The target is the head decoration protein from Aeromonas.

Target sequence: MKLGTQQKTRTDVMQYCIDGQFAVKTIELPSALTADLKAGDCIDPATGALLTGTATEVAVVADLTLKGSKTVIVFNKHVILFKNSLTAASGAGVTKAIELIEADPFIQFSK

Starting minibinder sequence: QNANFAKYFYRMIENAKDKKKLRKKLETQKEAADEDAAEVYRRMVREARRRMGDGDGDMEEVRREIREMVNYMAEHLKRHASLALKALDDMS

Here is the predicted structure of the unmutated complex.
Amino acid sequence: MKLGTQQKTRTDVMQYCIDGQFAVKTIELPSALTADLKAGDCIDPATGALLTGTATEVAVVADLTLKGSKTVIVFNKHVILFKNSLTAASGAGVTKAIELIEADPFIQFSK
Amino acid sequence: QNANFAKYFYRMIENAKDKKKLRKKLETQKEAADEDAAEVYRRMVREARRRMGDGDGDMEEVRREIREMVNYMAEHLKRHASLALKALDDMS
Repeated sequence: MKLGTQQKTRTDVMQYCIDGQFAVKTIELPSALTADLKAGDCIDPATGALLTGTATEVAVVADLTLKGSKTVIVFNKHVILFKNSLTAASGAGVTKAIELIEADPFIQFSK
Repeated sequence: QNANFAKYFYRMIENAKDKKKLRKKLETQKEAADEDAAEVYRRMVREARRRMGDGDGDMEEVRREIREMVNYMAEHLKRHASLALKALDDMS
């Protein structure tokens, strides 16, 4: 079995953006990542941890980010995302991420 | 293109569950557009410098190209926020 051969990319998660440079932003983390993050991972922007069902904030990772990094590129504004490309710590985390994103008028889902 | 921009912002307005929150976010975007553009500029220059190394004269042209692109994008965000705010006023 082969592992780790193809990673999701930004365009696997984002259907459309008005402007690619404002569609994303860099967030700085207080501590280095303890695991890789891939496009579509829903994280707590304060920590970089994969989202759980009790979260109050979310950021969606736009680009592969390797373990040890203290910065992550995430989607920012005026984007349309594929709902089915989102991942989190759990299914409850994905459900919470969708709820939080739907409350943000600057981010839309395709369906 | 301009039709896609209009369609996107029209959809944003129709889909917003909280028009007051949308208005506030659009006003903030308009007010912060130049600082947001400055942040994108700094990020792009930092990334370009990392790729090119120290003290290269080519960086002046790269910085100019990045500045022009970022200024263009900032003006688009301001204009579209203004149009969306006008549309919100007209719909009330």

All structures and binding effects here are model predictions, and experiments might show something different.

## Variant 1: N15→S/L26→Q

With N15→S in binder helix 1 and L26→Q in helix 2, predicted affinity decreased. N15 had only grazed the target's Q108, while L26 had rested against the target's F106. The variant could not be placed reliably on the target, so its contacts were unknown. A polar amide is probably a poorer partner than leucine for an aromatic ring, but either swap could have been responsible.

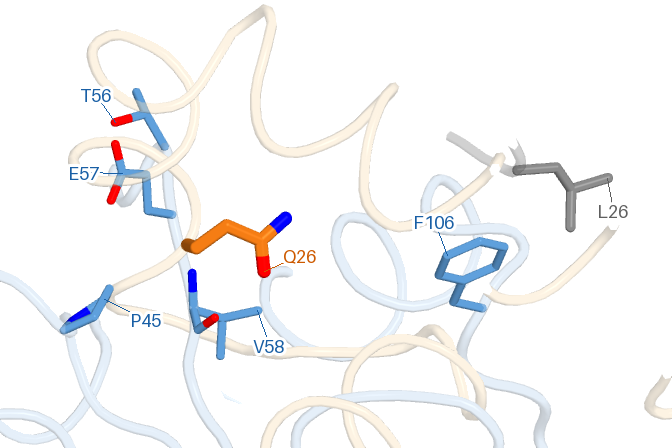
L26→Q laid onto the parent's pose near target F106, with the old side chain in gray, the new one in orange and target residues in blue. Dashes in these pictures mark polar contacts in a single prediction; the text counts only contacts that most of the models share.

## Variant 2: V70→Q

V70→Q, in binder helix 3, left predicted affinity essentially unchanged. Neither valine nor glutamine kept up any contact with the target, which likely explains why a polar side chain was tolerated. The parent sequence was retained.

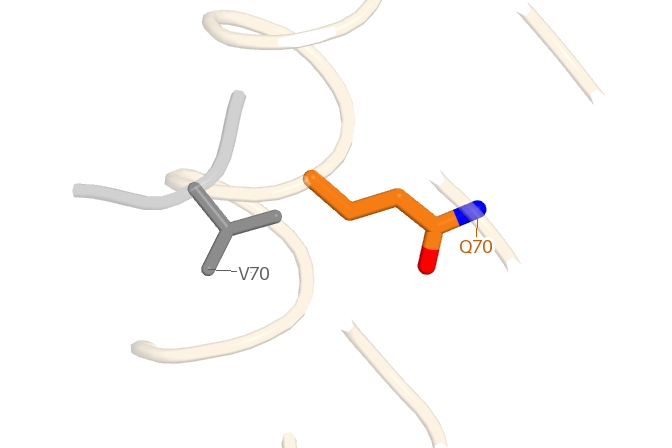
V70→Q, with no target residue close enough to be drawn.

## Variant 3: A37→L

The helix 2 swap A37→L was about level with the parent sequence by the score. Alanine had just brushed the target's F22. Leucine offers more nonpolar surface, but the variant's placement was uncertain, leaving it unclear whether that surface reached the ring. The swap was not kept.

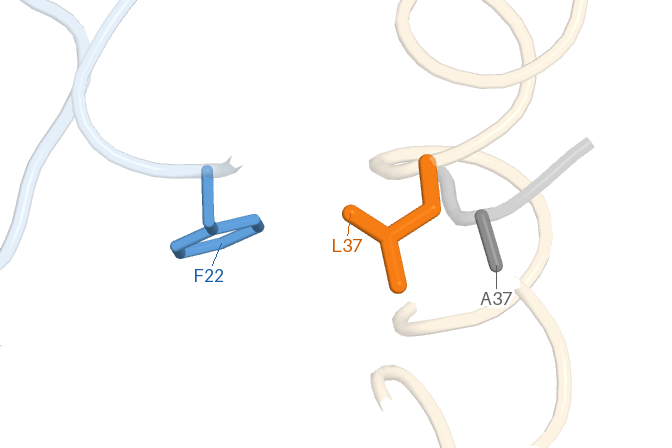
A37→L beside target F22.

## Variant 4: R43→F

Predicted affinity decreased with R43→F in helix 2. The binder's arginine had donated a hydrogen bond to the backbone of target Q21, something a phenyl ring cannot do. No dependable pose emerged, but losing this polar link is a plausible cause.

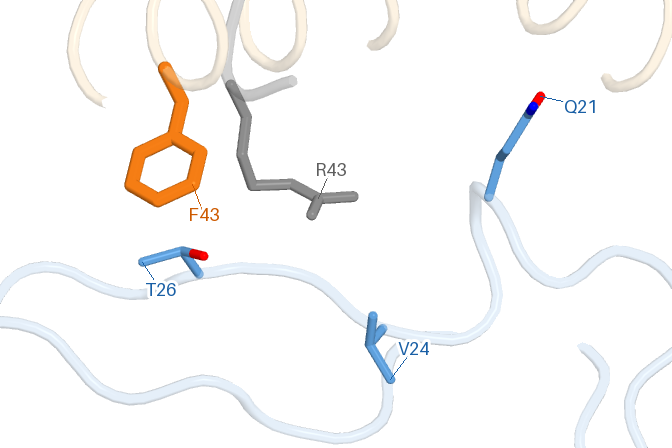
R43→F with target Q21, V24 and T26.

## Variant 5: V40→F

V40→F, also in helix 2, was inferior by the score. The binder's valine had sat against target Q21 and F22. Phenylalanine is hydrophobic too but much larger, and it may have crowded a spot that valine already filled. The binding mode was too uncertain to confirm this.

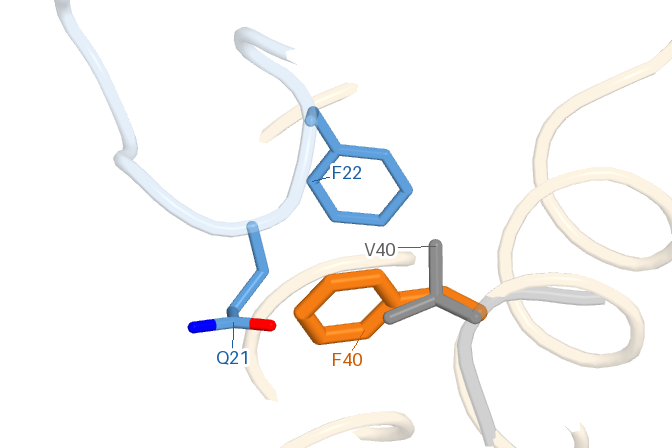
V40→F laid onto the parent's pose, with target Q21 and F22.

## Variant 6: F9→W/Q29→Y

Combining F9→W in helix 1 with Q29→Y in helix 2 decreased predicted affinity. Binder F9 had touched target I18 and H78, and binder Q29 had hydrogen-bonded to H78 while lying against it and F106. Both swaps added bulk around the same histidine, and one also removed the amide that bonded to it. With two changes and no trustworthy pose, the cost could not be assigned to either.

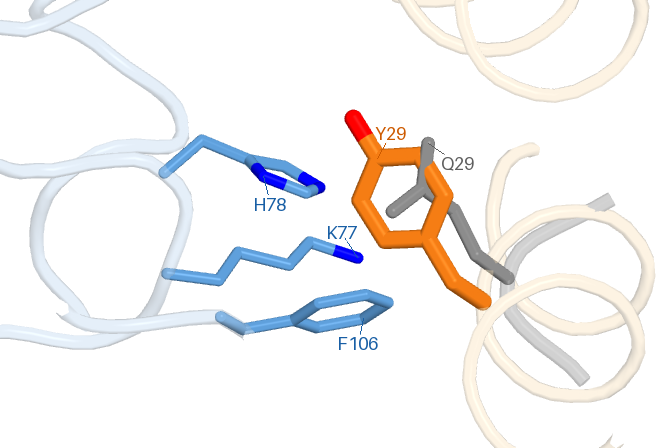
Q29→Y laid onto the parent's pose, with target K77, H78 and F106.

## Variant 7: Y8→T

The helix 1 swap Y8→T was inferior to the parent sequence by the score. The binder's tyrosine had nestled among target Y16, I18, H78, I80 and Q108 and formed hydrogen bonds to the backbone of V79 and F106. Threonine retains a hydroxyl but has neither the broad ring nor the reach. The variant had no well-defined placement, consistent with the loss of a central anchor.

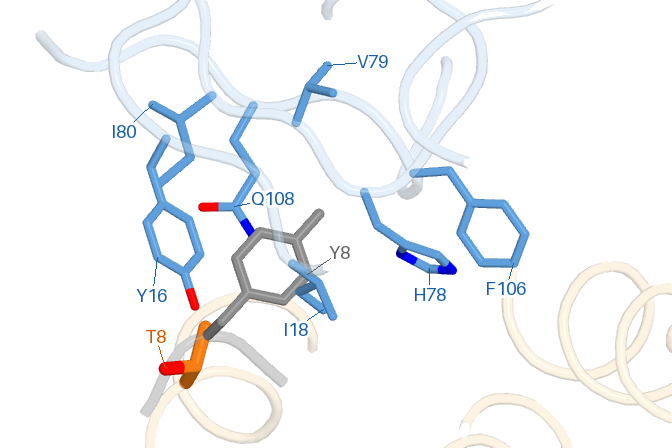
Y8→T laid onto the parent's pose, among target Y16, I18, H78, V79, I80, F106 and Q108.

## Variant 8: M12→Q

M12→Q in helix 1 decreased predicted affinity. The binder's methionine had leaned on target F106. Glutamine is similar in length but ends in an amide, which is costly to bury without hydrogen-bond partners. Although the new contacts could not be established, the result suggested that this position prefers a nonpolar side chain.

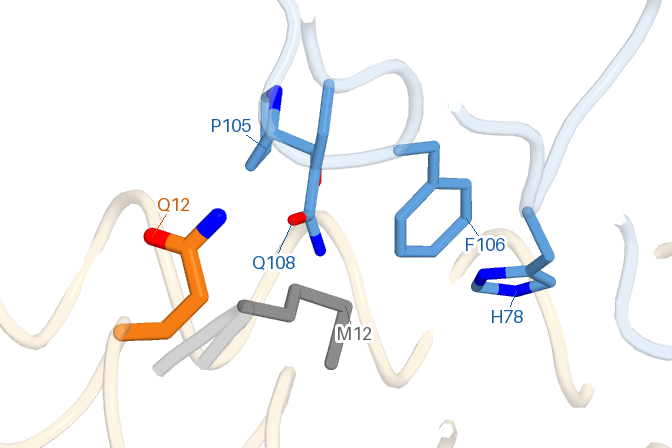
M12→Q laid onto the parent's pose, with target H78, P105, F106 and Q108.

## Variant 9: D36→K

By the score, D36→K in helix 2 was inferior. The binder's aspartate had formed a salt bridge with target K77. The variant's pose was unresolved, but reversing the charge would be expected to turn that attraction into repulsion between two lysines.

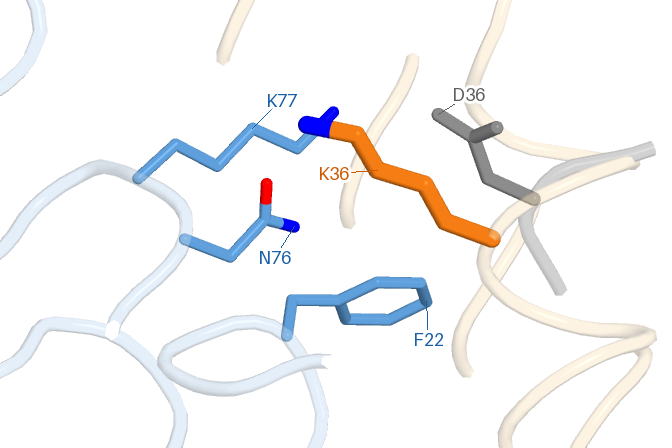
D36→K laid onto the parent's pose, with target F22, N76 and K77.

## Variant 10: F9→M

F9→M in helix 1 made little difference to predicted affinity. Phenylalanine had touched target I18 and H78, whereas methionine held no lasting contact. Elsewhere, binder N4 came to rest on target Y16, and binder R43 and M44 lost their contacts with target Q21. The ring at position 9 thus seemed dispensable, though the parent sequence was kept.

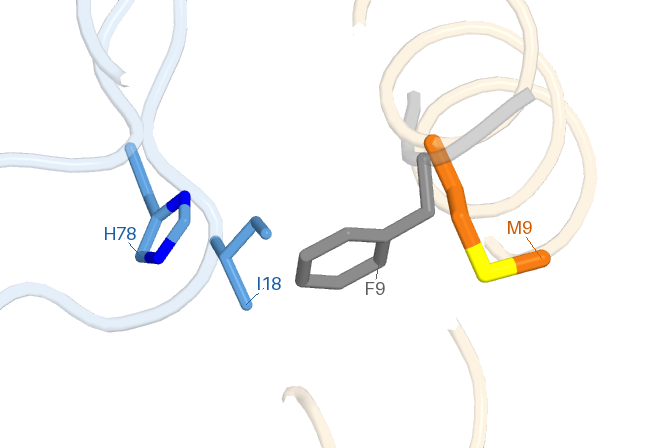
F9→M with target I18 and H78.

## Variant 11: L22→A/D36→K

The helix 2 pair L22→A/D36→K decreased predicted affinity. Binder L22 had lain against target P105 and F106, a contact alanine is probably too short to maintain, and binder D36 had paired with target K77. No reliable complex was obtained. Since D36→K had already been unfavorable alone, this variant revealed little about L22.

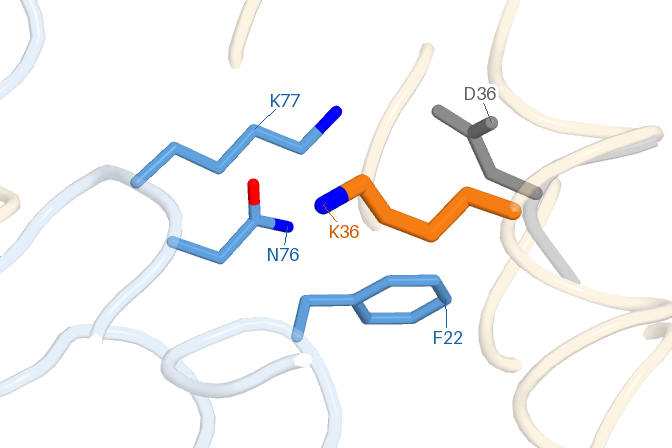
D36→K from the double swap, laid onto the parent's pose with target F22, N76 and K77.

## Variant 12: M44→F

M44→F in helix 2 proved inferior by the score. The binder's flexible methionine had fitted against target Q21, and a rigid ring may have been harder to accommodate, though the pose was too doubtful to tell. As at binder positions 40 and 43, phenylalanine fared poorly facing this part of the target.

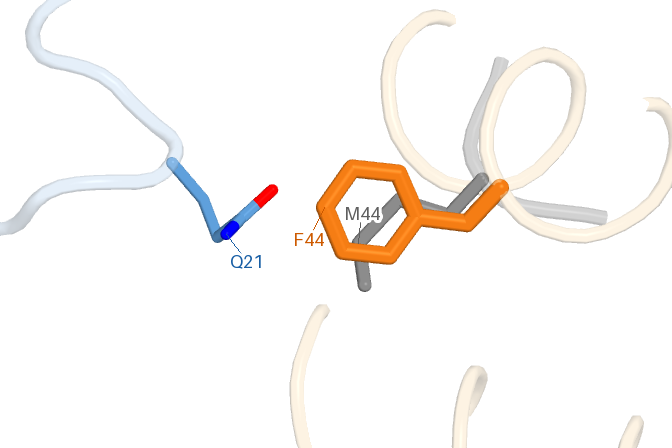
M44→F laid onto the parent's pose, beside target Q21.

## Variant 13: L26→G

Predicted affinity decreased when helix 2 carried L26→G. Glycine removed the side chain that had met target F106, and it also tends to destabilize helices. Either effect could explain the result, and the variant found no clear position on the target. Both this swap and the earlier one to glutamine fitted a preference for a hydrophobic residue here.

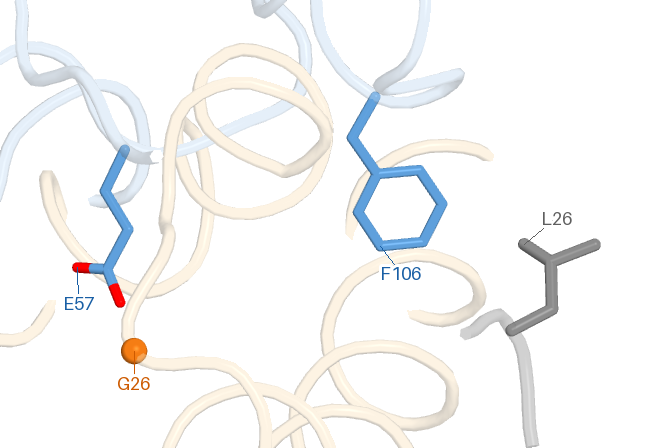
L26→G laid onto the parent's pose, with target E57 and F106.

## Variant 14: N15→M/D36→Q

N15→M in helix 1 together with D36→Q in helix 2 was inferior by the score. Binder N15 had made only a glancing contact with target Q108, while D36 had supplied the negative charge opposite target K77. Neutral glutamine cannot form that salt bridge, a likely cost in light of D36→K. However, the new contacts were undetermined, and the methionine may also have contributed.

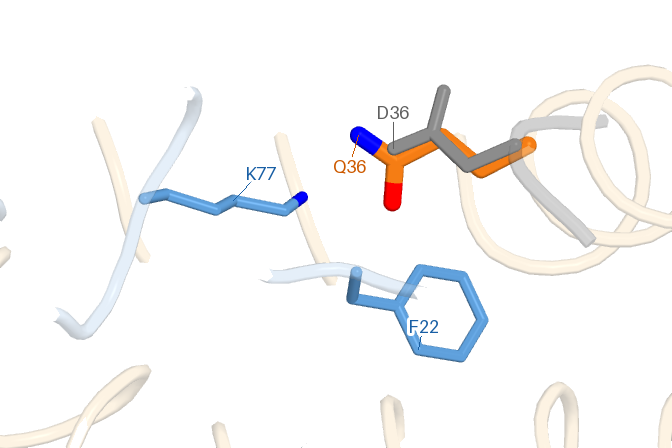
D36→Q laid onto the parent's pose, with target F22 and K77.

## Variant 15: M69→R

With M69→R in helix 3, predicted affinity increased greatly. Methionine had made no persistent contact with the target, whereas arginine formed a salt bridge with target D19. Its long, positively charged side chain apparently reached an acidic group that the binder had left unused.

The binder also shifted on the target. In helix 1, N4 gained a backbone hydrogen bond to target Y16, K7 settled against Y16, and Y8 met target V79. Binder R11 lost its hydrogen bond and packing with target Q108, along with its bond to the F109 backbone. The benefit may therefore reflect the new seating as well as the charge pair. This variant became the parent sequence.

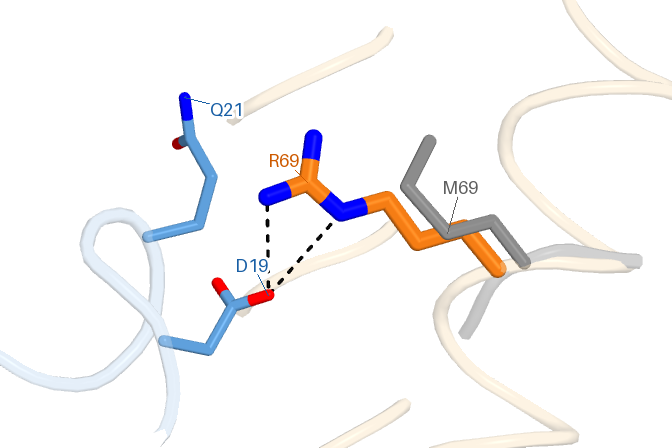
M69→R with target D19 and Q21, the old binder laid onto the new pose.

## Variant 16: M12→L

M12→L in helix 1 was superior to the new parent sequence by the score. In the shifted pose, the binder's methionine had touched target Q108 and made a backbone hydrogen bond with it. Leucine lacked that bond but contacted both Q108 and I80. A branched, less flexible hydrophobic side chain plausibly suits the isoleucine, in keeping with the poor showing of glutamine here.

Binder Y8 also gained contact with target C17 and a hydrogen bond to the V79 backbone, and binder N15 reached target S110. The N4 bond to target Y16 disappeared, as did the contacts of binder R11 with target I80 and binder M73 with target I18. L12 was carried forward alongside R69.

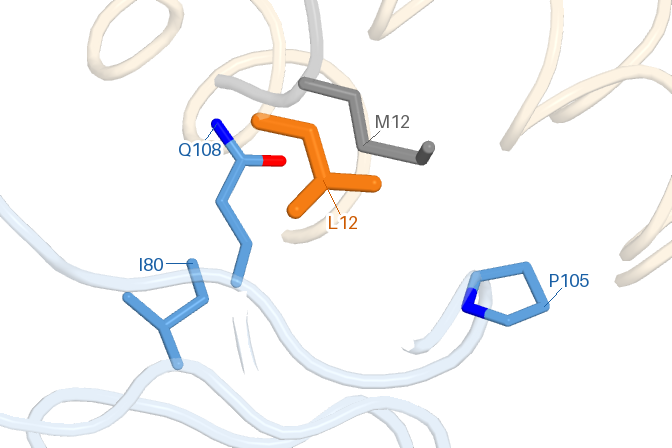
M12→L with target I80, P105 and Q108.

## Variant 17: F5→Y/N15→Q

Two helix 1 swaps, F5→Y/N15→Q, increased predicted affinity. Binder F5 had contacted only target I18. Tyrosine kept that contact, extended to D19 and F22, and hydrogen-bonded to D19, presumably through its added hydroxyl.

Binder N15 had hydrogen-bonded to the target's Q15 and K111 backbone while touching S110. The longer glutamine preserved all of this and also lay against K111. In helix 3, binder M73 picked up a contact with target Q21. Both swaps added contacts, but neither was tried alone, so their shares were unknown. Both entered the parent sequence.

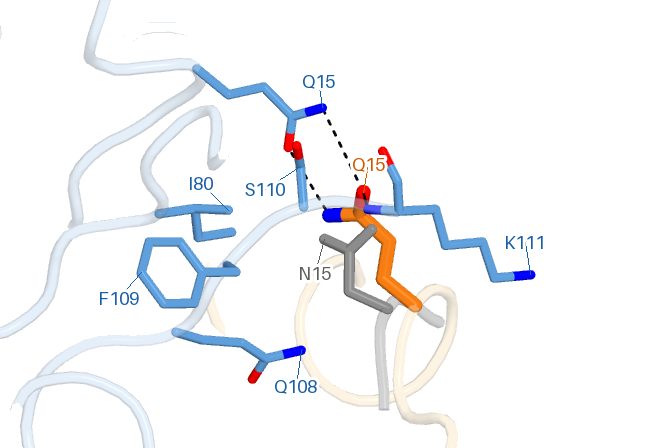
Binder N15→Q with the target's Q15, Q108, S110 and K111.

## Variant 18: K7→R

Predicted affinity held roughly steady with K7→R in helix 1. The binder's lysine had rested on target Y16, and arginine did the same while adding a hydrogen bond to it. That bond brought no evident benefit, perhaps because water competes well for such partners. K7 was retained.

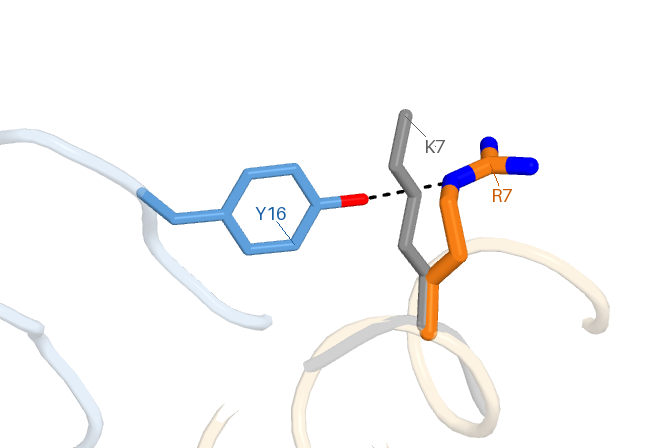
K7→R beside target Y16.

## Variant 19: N2→E

N2→E, at the start of helix 1, was comparable to the parent sequence by the score. Neither side chain engaged the target consistently, so the added charge seemed to have no partner. Binder D36 gained a hydrogen bond to target H78, with no obvious link to this distant swap. The parent sequence stayed as it was.

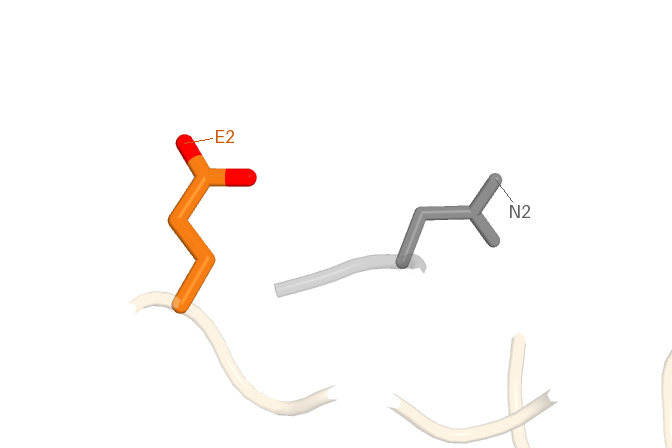
N2→E with the old binder laid onto the new pose and no target residue near enough to be drawn.

## The resulting design

The best design was variant 17, carrying F5→Y/M12→L/N15→Q/M69→R. It was far superior to the starting design by the score, and its interface was predicted with confidence.

Final sequence: QNANYAKYFYRLIEQAKDKKKLRKKLETQKEAADEDAAEVYRRMVREARRRMGDGDGDMEEVRREIRERVNYMAEHLKRHASLALKALDDMS

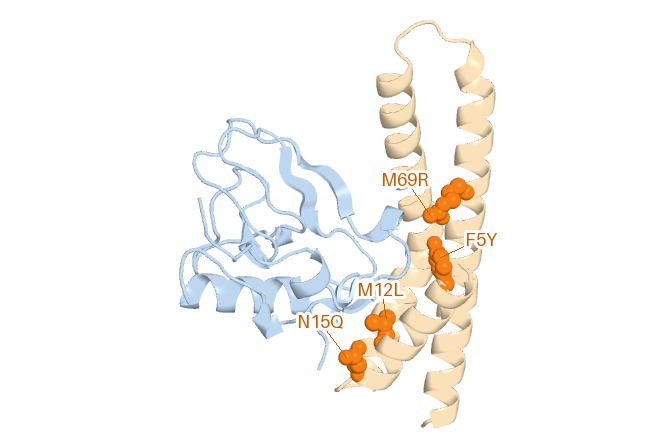
The whole final complex, with the target in pale blue, the binder in pale orange and the side chains that differ from the start as orange spheres.

## What the target wants from a binder

The predictions favored a large aromatic anchor at binder position 8, where tyrosine lay among target Y16, C17, I18, H78, V79 and I80 and bonded to the V79 backbone. Next to it, position 12 preferred a hydrophobic side chain, with leucine against target I80 and Q108 doing best. Y5 and Q15 were favored as a pair, the first bonding to target D19 and the second to the target's Q15 and K111 backbone.

Complementary charges were favored at two sites: arginine at binder position 69 opposite target D19, which gave the largest predicted gain, and aspartate at position 36 opposite target K77. Around target Q21 and F22, the predictions supported keeping the binder's compact V40, hydrogen-bonding R43 and flexible M44. Binder Q29 remained bonded to target H78, though it was never varied alone. L26 also appeared worth keeping, but it was tested only in the starting design and no longer contacted target F106 in the final one.

The predictions argued against shrinking Y8, putting a polar residue at position 12 or glycine at 26, reversing the charge at 36, and placing phenylalanine at 40, 43 or 44. The single swaps tried at binder positions 2, 7, 9, 37 and 70 left predicted affinity about the same.